# Substitutions in a minibinder against ThiS

The target was the bacterial thiamine biosynthesis protein ThiS.

Target sequence: MSESSSRSPESERRGEGAATAASALAVTINGERRVVDSGTTVTELLVQLGLGDRRVAVERNREVVPRAEHASTTLSDGDTLEVVGFVGGG

Starting binder: GPAKEFIELIKKSKASPKFKELFIEMFEIMRDFISEKEEASIYKEFEEELKKDPATAFLQFYLKFKNIARKEKGVSKKKLKEFLKKLEEFLSQ

Folding the sequences together gives this model.
């Protein structure tokens, strides 16, 4: 955790959150900044968020990304995403 | 008409009565804030998903509704945000 280091389900912020390698992108997911590798798809992002096969909907830059397009939709630097699902789906 | 046919698809879906009630209400409220062209696009875009997986269709509609609420101002925004709160409570169950 940052100071508060989110050791929780959130990753350590140090190398992950601040990485600016040439192949890294900065995106905003549900209002929180996150760095992902260049070429990351919506499907891969969902896996990284712990939502892999969960029933979710994704909005990218204010447009819904159809479920069939998750695997073929790559993220761009500066993308803003909303990801929602049912909490009680367990 | 097409609106009634879409509502019938929601009613026929395999989901709880509360789910269906909220979905229909969400669609009816949303119609006041979108053009006829946008409404027609919704029918084409969501008909397949609604038949295949009503829960995913609901979540996608929720995201559209949220985006509309973000764009609106004044009394319209307040109305939309009140219903959003109701939707979000349902989603958190």
């Amino acid at each position: 955790m940052s100071e508060s280091s989110s050791r929780s389900p959130e990753s350590e912020r140090r190398g992950e959150g601040a990485a600016t390698a040439a192949s890294a992108l900065a995106v905003t997911i549900n209002g929180e900044r996150r760095v992902v590798d260049s070429g990351t798809t919506v499907t891969e992002l969902l896996v990284q968020l712990g939502l892999g096969d969960r029933r979710v909907a994704v909005e990218r830059n204010r447009e819904v990304v159809p479920r069939a397009e998750h695997a073929s939709t790559t993220l761009s630097d500066g993308d803003t995403l909303e990801v929602v699902g049912f909490v009680g789906g367990g | 008409g097409p609106a009634k046919e879409f509502i019938e698809l929601i009613k026929k879906s395999k989901a709880s009565p509360k789910f269906k009630e909220l979905f229909i209400e969400m669609f009816e409220i949303m119609r006041d804030f979108i053009s006829e062209k946008e409404e027609a696009s919704i029918y084409k875009e969501f008909e397949e998903e609604l038949k295949k997986d009503p829960a995913t269709a609901f979540l996608q509609f929720y995201l559209k509704f949220k985006n509309i609420a973000r764009k609106e101002k004044g009394v319209s925004k307040k109305k939309l945000k009140e219903f959003l709160k109701k939707l979000e409570e349902f989603l958190s169950q």

Every structure and every change in binding that you will meet here was computed, not measured.

## Aspartate 53 to tyrosine and leucine 59 to valine

We began with a binder variant combining aspartate 53 to tyrosine and leucine 59 to valine, and it was predicted to lose a great deal of affinity. In the starting design, our baseline, Asp53 formed salt bridges from a loop to the target's Arg55 and Arg67. Leu59, on the binder's fourth helix, lay against the target's Val56, Ala57, Val84, Gly85 and Phe86. The variant could not be placed reliably, and either the missing charge or the shorter side chain might have been responsible.

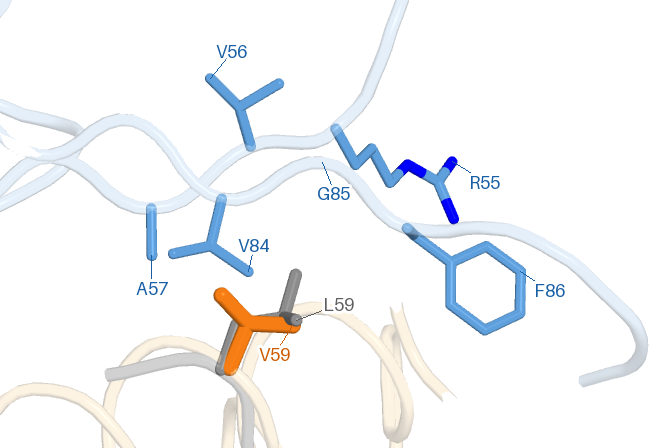
Leucine 59 to valine near the target's Val56, Ala57, Val84 and Phe86, with the old side chain gray, the new one orange and target residues blue. Here and below, any dashes link polar atoms that lie close in one sampled model; the discussion ignores those that don't recur across predictions.

## Tyrosine 62 to arginine

Tyrosine 62 to arginine was evaluated next, and the computed verdict was strongly unfavorable. Tyr62, also on the fourth helix, had rested on the target's Val84. With arginine, no trustworthy complex emerged, perhaps because a charged group made a poor neighbor for that nonpolar side chain.

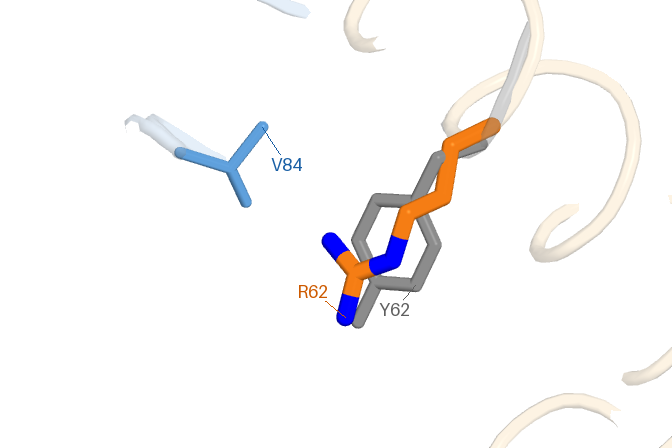
Tyrosine 62 to arginine beside the target's Val84, with the variant overlaid on the baseline pose.

## Aspartate 53 to tyrosine

Applied alone, aspartate 53 to tyrosine was predicted to be very detrimental to binding. A neutral ring could not replace the salt bridges to the target's Arg55 and Arg67, and the binder's position became uncertain. So this substitution was enough to account for the earlier double variant, leaving valine's effect at position 59 unknown.

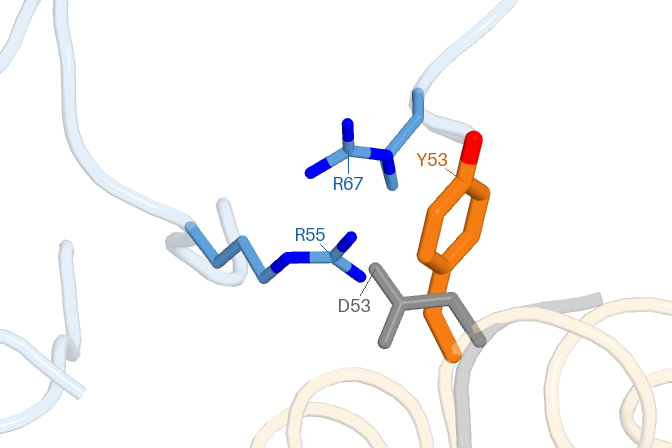
Aspartate 53 to tyrosine beside the target's Arg55 and Arg67.

## Tyrosine 62 to valine

The tyrosine 62 to valine variant was expected to keep about the same affinity, and the baseline stood. Valine still touched the target's Val84. Elsewhere, binder Leu59 and Leu63 picked up the target's Arg55 and Glu82, respectively, while binder Glu49 lost its salt bridge to the target's Arg67 and Asp53 stopped packing against Arg55. Set beside arginine, this suggested that nonpolar character mattered more here than a ring.

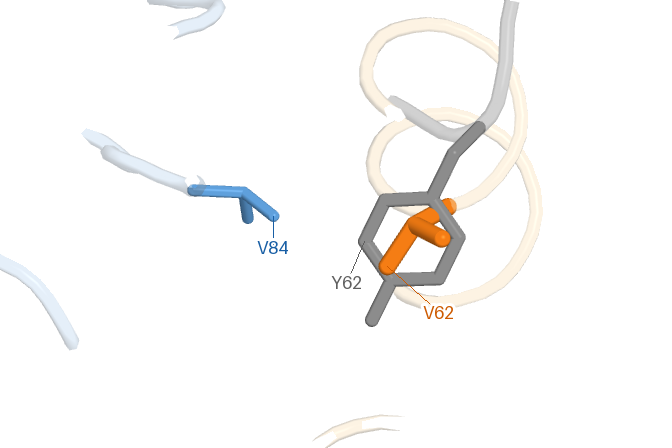
Tyrosine 62 to valine beside the target's Val84.

## Phenylalanine 58 to valine and leucine 63 to alanine

For phenylalanine 58 to valine with leucine 63 to alanine, the prediction was highly unfavorable. Binder Phe58 had only grazed the target's Phe86, but Leu63 had covered the target's strand residues Ala57, Val58, Glu59 and Val84. No dependable pose remained. Shrinking Leu63 plausibly left a gap, although the two substitutions were never separated.

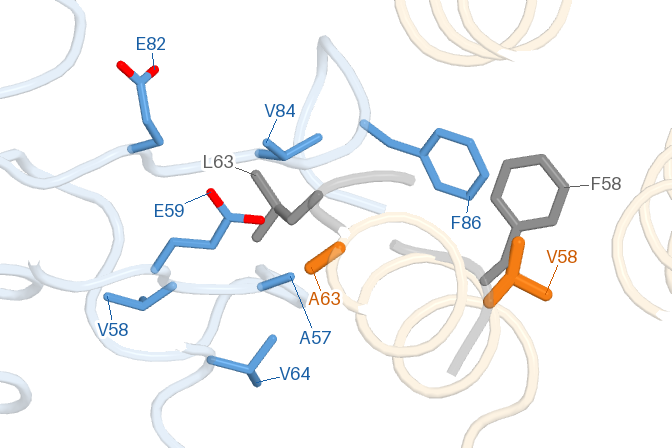
Phenylalanine 58 to valine and leucine 63 to alanine near the target's Ala57, Val58, Glu59, Val84 and Phe86.

## Aspartate 53 to leucine and asparagine 67 to glutamate

Together, aspartate 53 to leucine and asparagine 67 to glutamate were predicted to harm binding severely. Binder Asn67 had brushed the target's Glu59 and Arg62, and the variant had no convincing placement. Leucine, like tyrosine, removed the charge that paired with the target's Arg55 and Arg67. The new glutamate might also have been repelled by the target's Glu59.

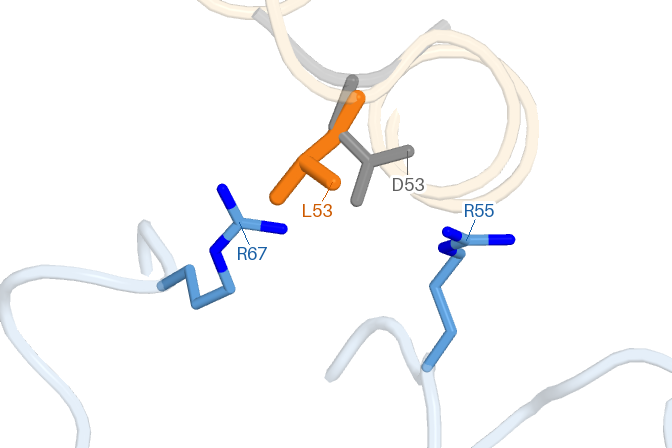
Aspartate 53 to leucine beside the target's Arg55 and Arg67, with the variant overlaid on the baseline pose.

## Leucine 84 to glutamate

The leucine 84 to glutamate variant lost predicted affinity. Leu84, on the binder's fifth helix, had made no consistent contact with ThiS, yet the complex became uncertain. The contacts did not explain this, though a charge there might have disturbed the binder's own fold.

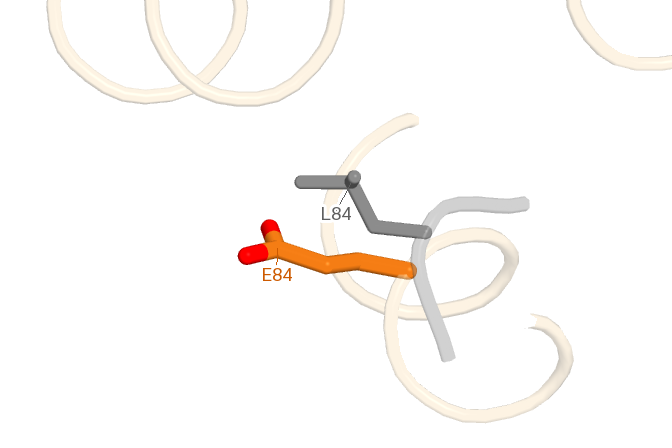
Leucine 84 to glutamate, with no target residue near enough to be drawn.

## Arginine 70 to tyrosine

When arginine 70 to tyrosine was evaluated, the computed call was unfavorable. On the fourth helix, Arg70 had formed a salt bridge with the target's Glu59 while sitting near the like-charged target Arg62. Tyrosine gave no reliable pose, suggesting that removing the repulsion did not make up for removing the attraction.

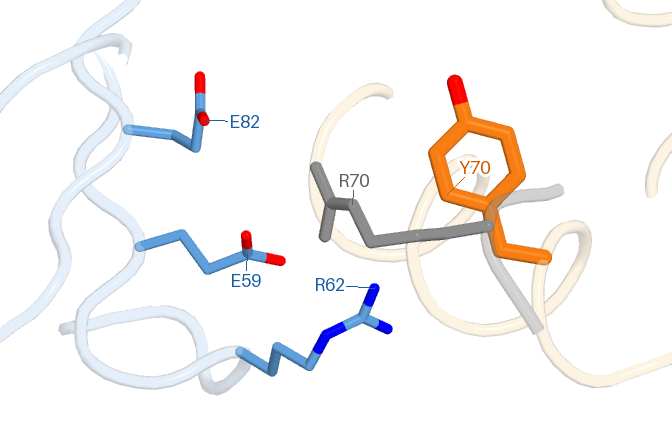
Arginine 70 to tyrosine near the target's Glu59, Arg62 and Glu82.

## Leucine 59 to arginine

In this binder, leucine 59 to arginine was predicted to be deeply detrimental. The leucine's snug fit against the target's Val84, Phe86 and their neighbors gave way to an unresolved complex. Burying a charge on such a nonpolar patch is costly, and the target's nearby Arg55 probably made matters worse.

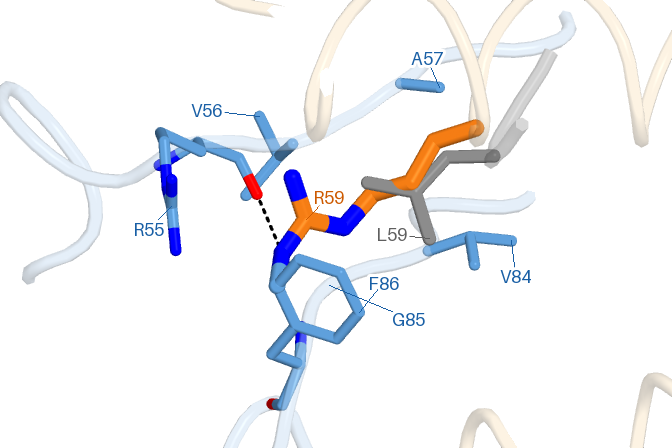
Leucine 59 to arginine among the target's Arg55, Val56, Ala57, Val84, Gly85 and Phe86.

## Leucine 59 to arginine and asparagine 67 to serine

The variant pairing leucine 59 to arginine with asparagine 67 to serine showed a large computed loss of affinity. Again, the binder could not be positioned with confidence. Trimming the lightly engaged Asn67 brought no rescue, and since arginine alone had done similar damage, we learned little about serine.

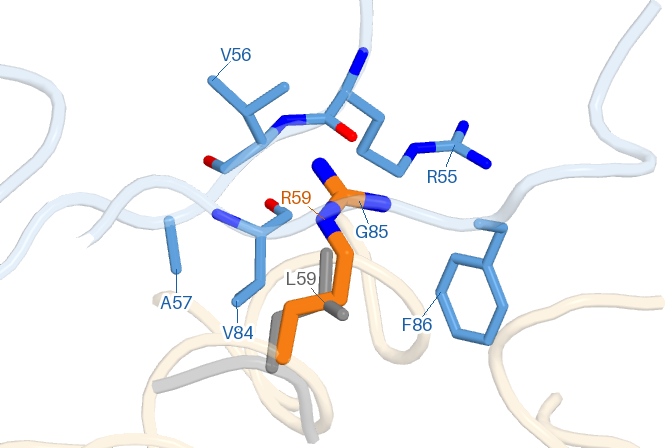
Leucine 59 to arginine near the target's Arg55, Val84 and Phe86, with the variant overlaid on the baseline pose.

## Glutamine 60 to leucine and leucine 91 to alanine

Glutamine 60 to leucine was assessed with leucine 91 to alanine, and the prediction was very unfavorable. Binder Gln60 had nestled against the target's Ala57 and Val64. Leu91, on the fifth helix, had leaned on the target's Phe86 and shared a backbone hydrogen bond with its Val87. No credible pose survived. Alanine probably covered Phe86 poorly, but the branched leucine at position 60 could also have been at fault.

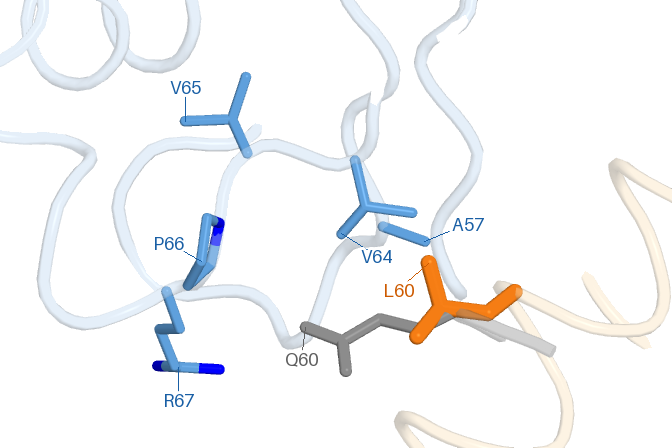
Glutamine 60 to leucine near the target's Ala57, Val64, Pro66 and Arg67.

## Glutamate 49 to aspartate

Applied to the baseline, glutamate 49 to aspartate was predicted to be roughly neutral and was not kept. Glu49 had reached from the third helix to form a salt bridge with the target's Arg67, whereas the shorter aspartate made no lasting contact. Meanwhile, binder Asn67 gained a hydrogen bond to the target's Glu59, and binder Arg70 settled against the target's Arg62. The bridge seemed dispensable, or at least replaceable.

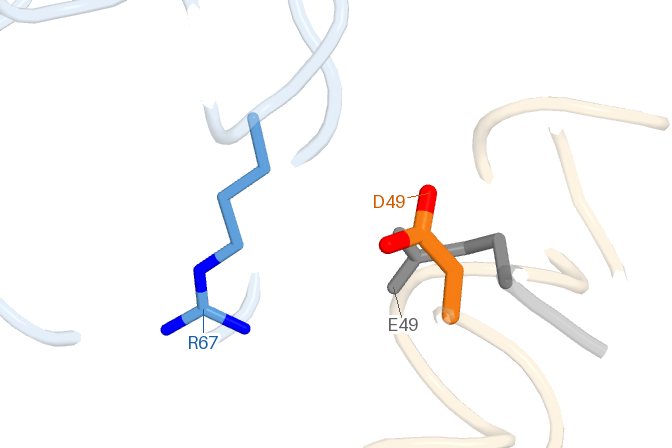
Glutamate 49 to aspartate near the target's Arg67.

## Lysine 66 to asparagine

The lysine 66 to asparagine variant was expected to lose affinity. Lys66, on the fourth helix, had formed a salt bridge with the target's Glu82. Asparagine offered neither the charge nor the reach, which may be why the pose became doubtful.

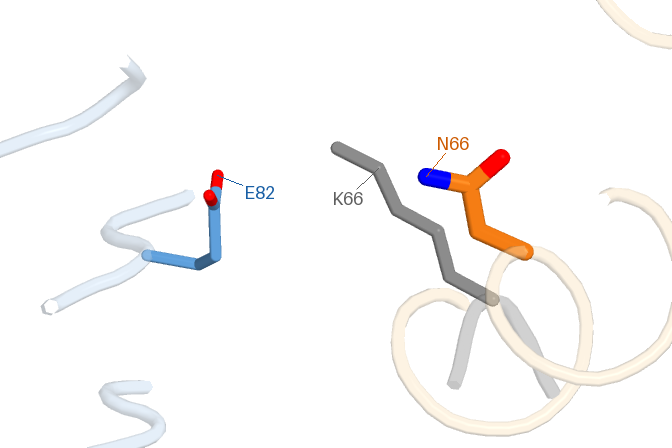
Lysine 66 to asparagine near the target's Glu82.

## Leucine 59 to phenylalanine and leucine 63 to phenylalanine

For leucine 59 to phenylalanine plus leucine 63 to phenylalanine, the computed result was sharply unfavorable. Both leucines had fitted against the target's Ala57 and Val84, and with rings in their place no clear binding mode appeared. Being nonpolar was apparently not enough, and one or both rings may have been too bulky.

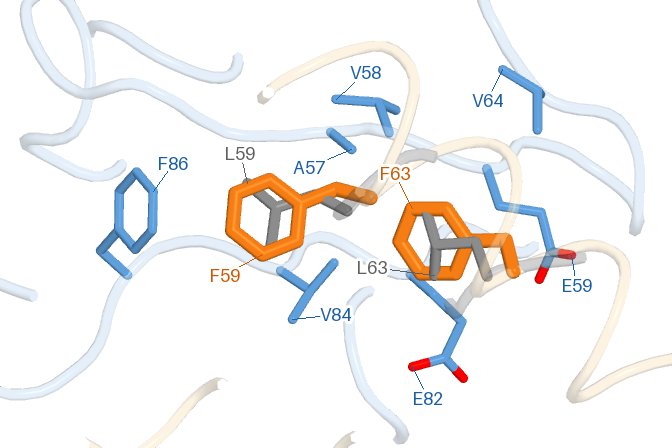
Leucines 59 and 63 to phenylalanine near the target's Ala57, Val58, Glu59, Val84 and Phe86.

## Glutamate 45 to leucine

Glutamate 45 to leucine was predicted to be beneficial for binding, and this variant became the baseline. Glu45, on the third helix, had no stable partner on ThiS, while leucine lightly touched the target's Pro66. Binder Phe46 also came to rest on the target's Val64, and binder Asn67 hydrogen-bonded to the target's Glu59. The gain plausibly came from extending nonpolar contact along this target loop.

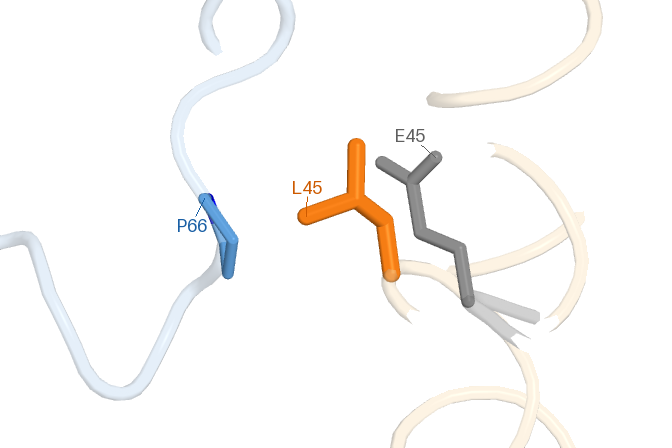
Glutamate 45 to leucine beside the target's Pro66.

## Alanine 55 to glutamate and threonine 56 to valine

The variant with alanine 55 to glutamate and threonine 56 to valine gained a great deal of predicted affinity, and both substitutions were carried forward. On the fourth helix, binder Glu55 kept alanine's contacts with the target's Arg55 and Phe86 and added a salt bridge to that arginine. Binder Val56 gave up threonine's hydrogen bond to the target's Arg67, but still lay against it and now met the target's Arg55 too. Binder Arg70 also packed against the target's Arg62.

An arginine offers both a charged tip and a nonpolar stem, and this pair may have exploited both. Neither substitution was tried alone, so we could not divide the credit.

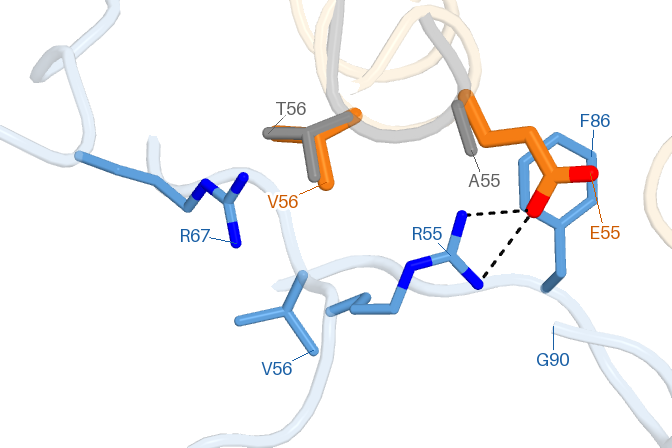
Alanine 55 to glutamate and threonine 56 to valine near the target's Arg55, Arg67 and Phe86.

## Phenylalanine 58 to tyrosine

On evaluation, phenylalanine 58 to tyrosine drew an unfavorable prediction and was set aside. Tyrosine actually pressed more fully on the target's Phe86 than phenylalanine had, so the contacts did not account for the loss. Perhaps its hydroxyl was awkward to accommodate.

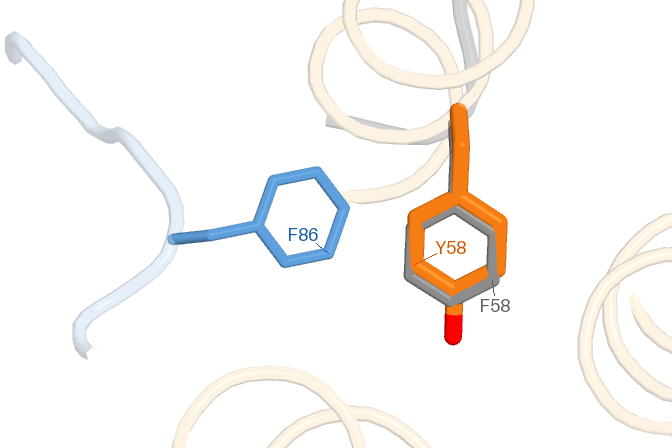
Phenylalanine 58 to tyrosine beside the target's Phe86.

## Leucine 91 to methionine

Applied to this binder, leucine 91 to methionine was predicted to help binding, and it was kept. Methionine preserved the contact with the target's Phe86 and restored the backbone hydrogen bond to the target's Val87, present at the start but absent from the baseline. That bond did not involve the side chain, so methionine's flexibility may simply have let the helix end settle better.

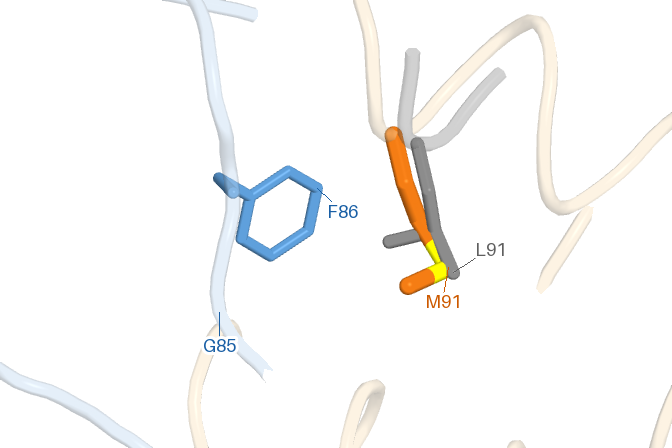
Leucine 91 to methionine beside the target's Gly85 and Phe86.

## What the predictions favor against ThiS

That variant was the best overall. It carried Leu45, Glu55, Val56 and Met91, had a confidently modelled interface, and was predicted to bind far better than the starting design.

Final binder: GPAKEFIELIKKSKASPKFKELFIEMFEIMRDFISEKEEASIYKLFEEELKKDPEVAFLQFYLKFKNIARKEKGVSKKKLKEFLKKLEEFMSQ

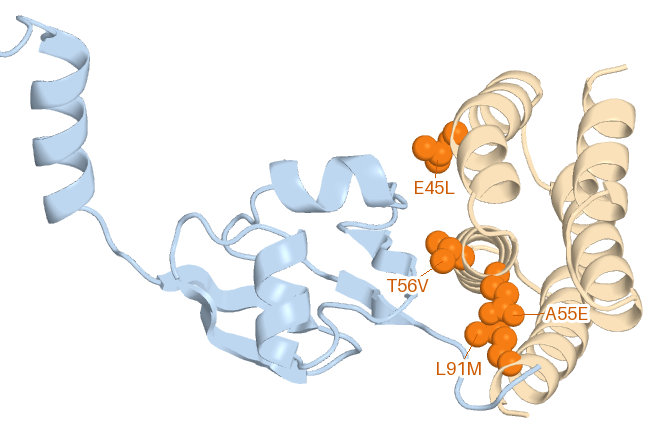
The final complex, with the target pale blue, the binder pale orange and side chains that differ from the start as orange spheres.

So what did this target want? The predictions favored a well-fitted nonpolar center, with binder Leu59 and Leu63 over the target's Ala57, Val84 and Phe86, Gln60 alongside, and tyrosine or valine at position 62. Binder Phe19, Phe58, Phe90 and Met91 surrounded the target's Phe86, while Leu45 and Phe46 covered its Pro66 and Val64.

For the target's Arg55 and Arg67, the predictions favored acidic partners with nonpolar support: binder Asp53, and the Glu55 and Val56 pair, with Glu49 less important. They also favored keeping binder Lys66 and Arg70, although their original salt bridges were not seen in the final model.

They argued against removing the charge at binder position 53, placing arginine at 59 or 62, adding a hydroxyl to Phe58, or putting glutamate at 84. Resizing the central leucines also looked risky, though that evidence came only from paired substitutions.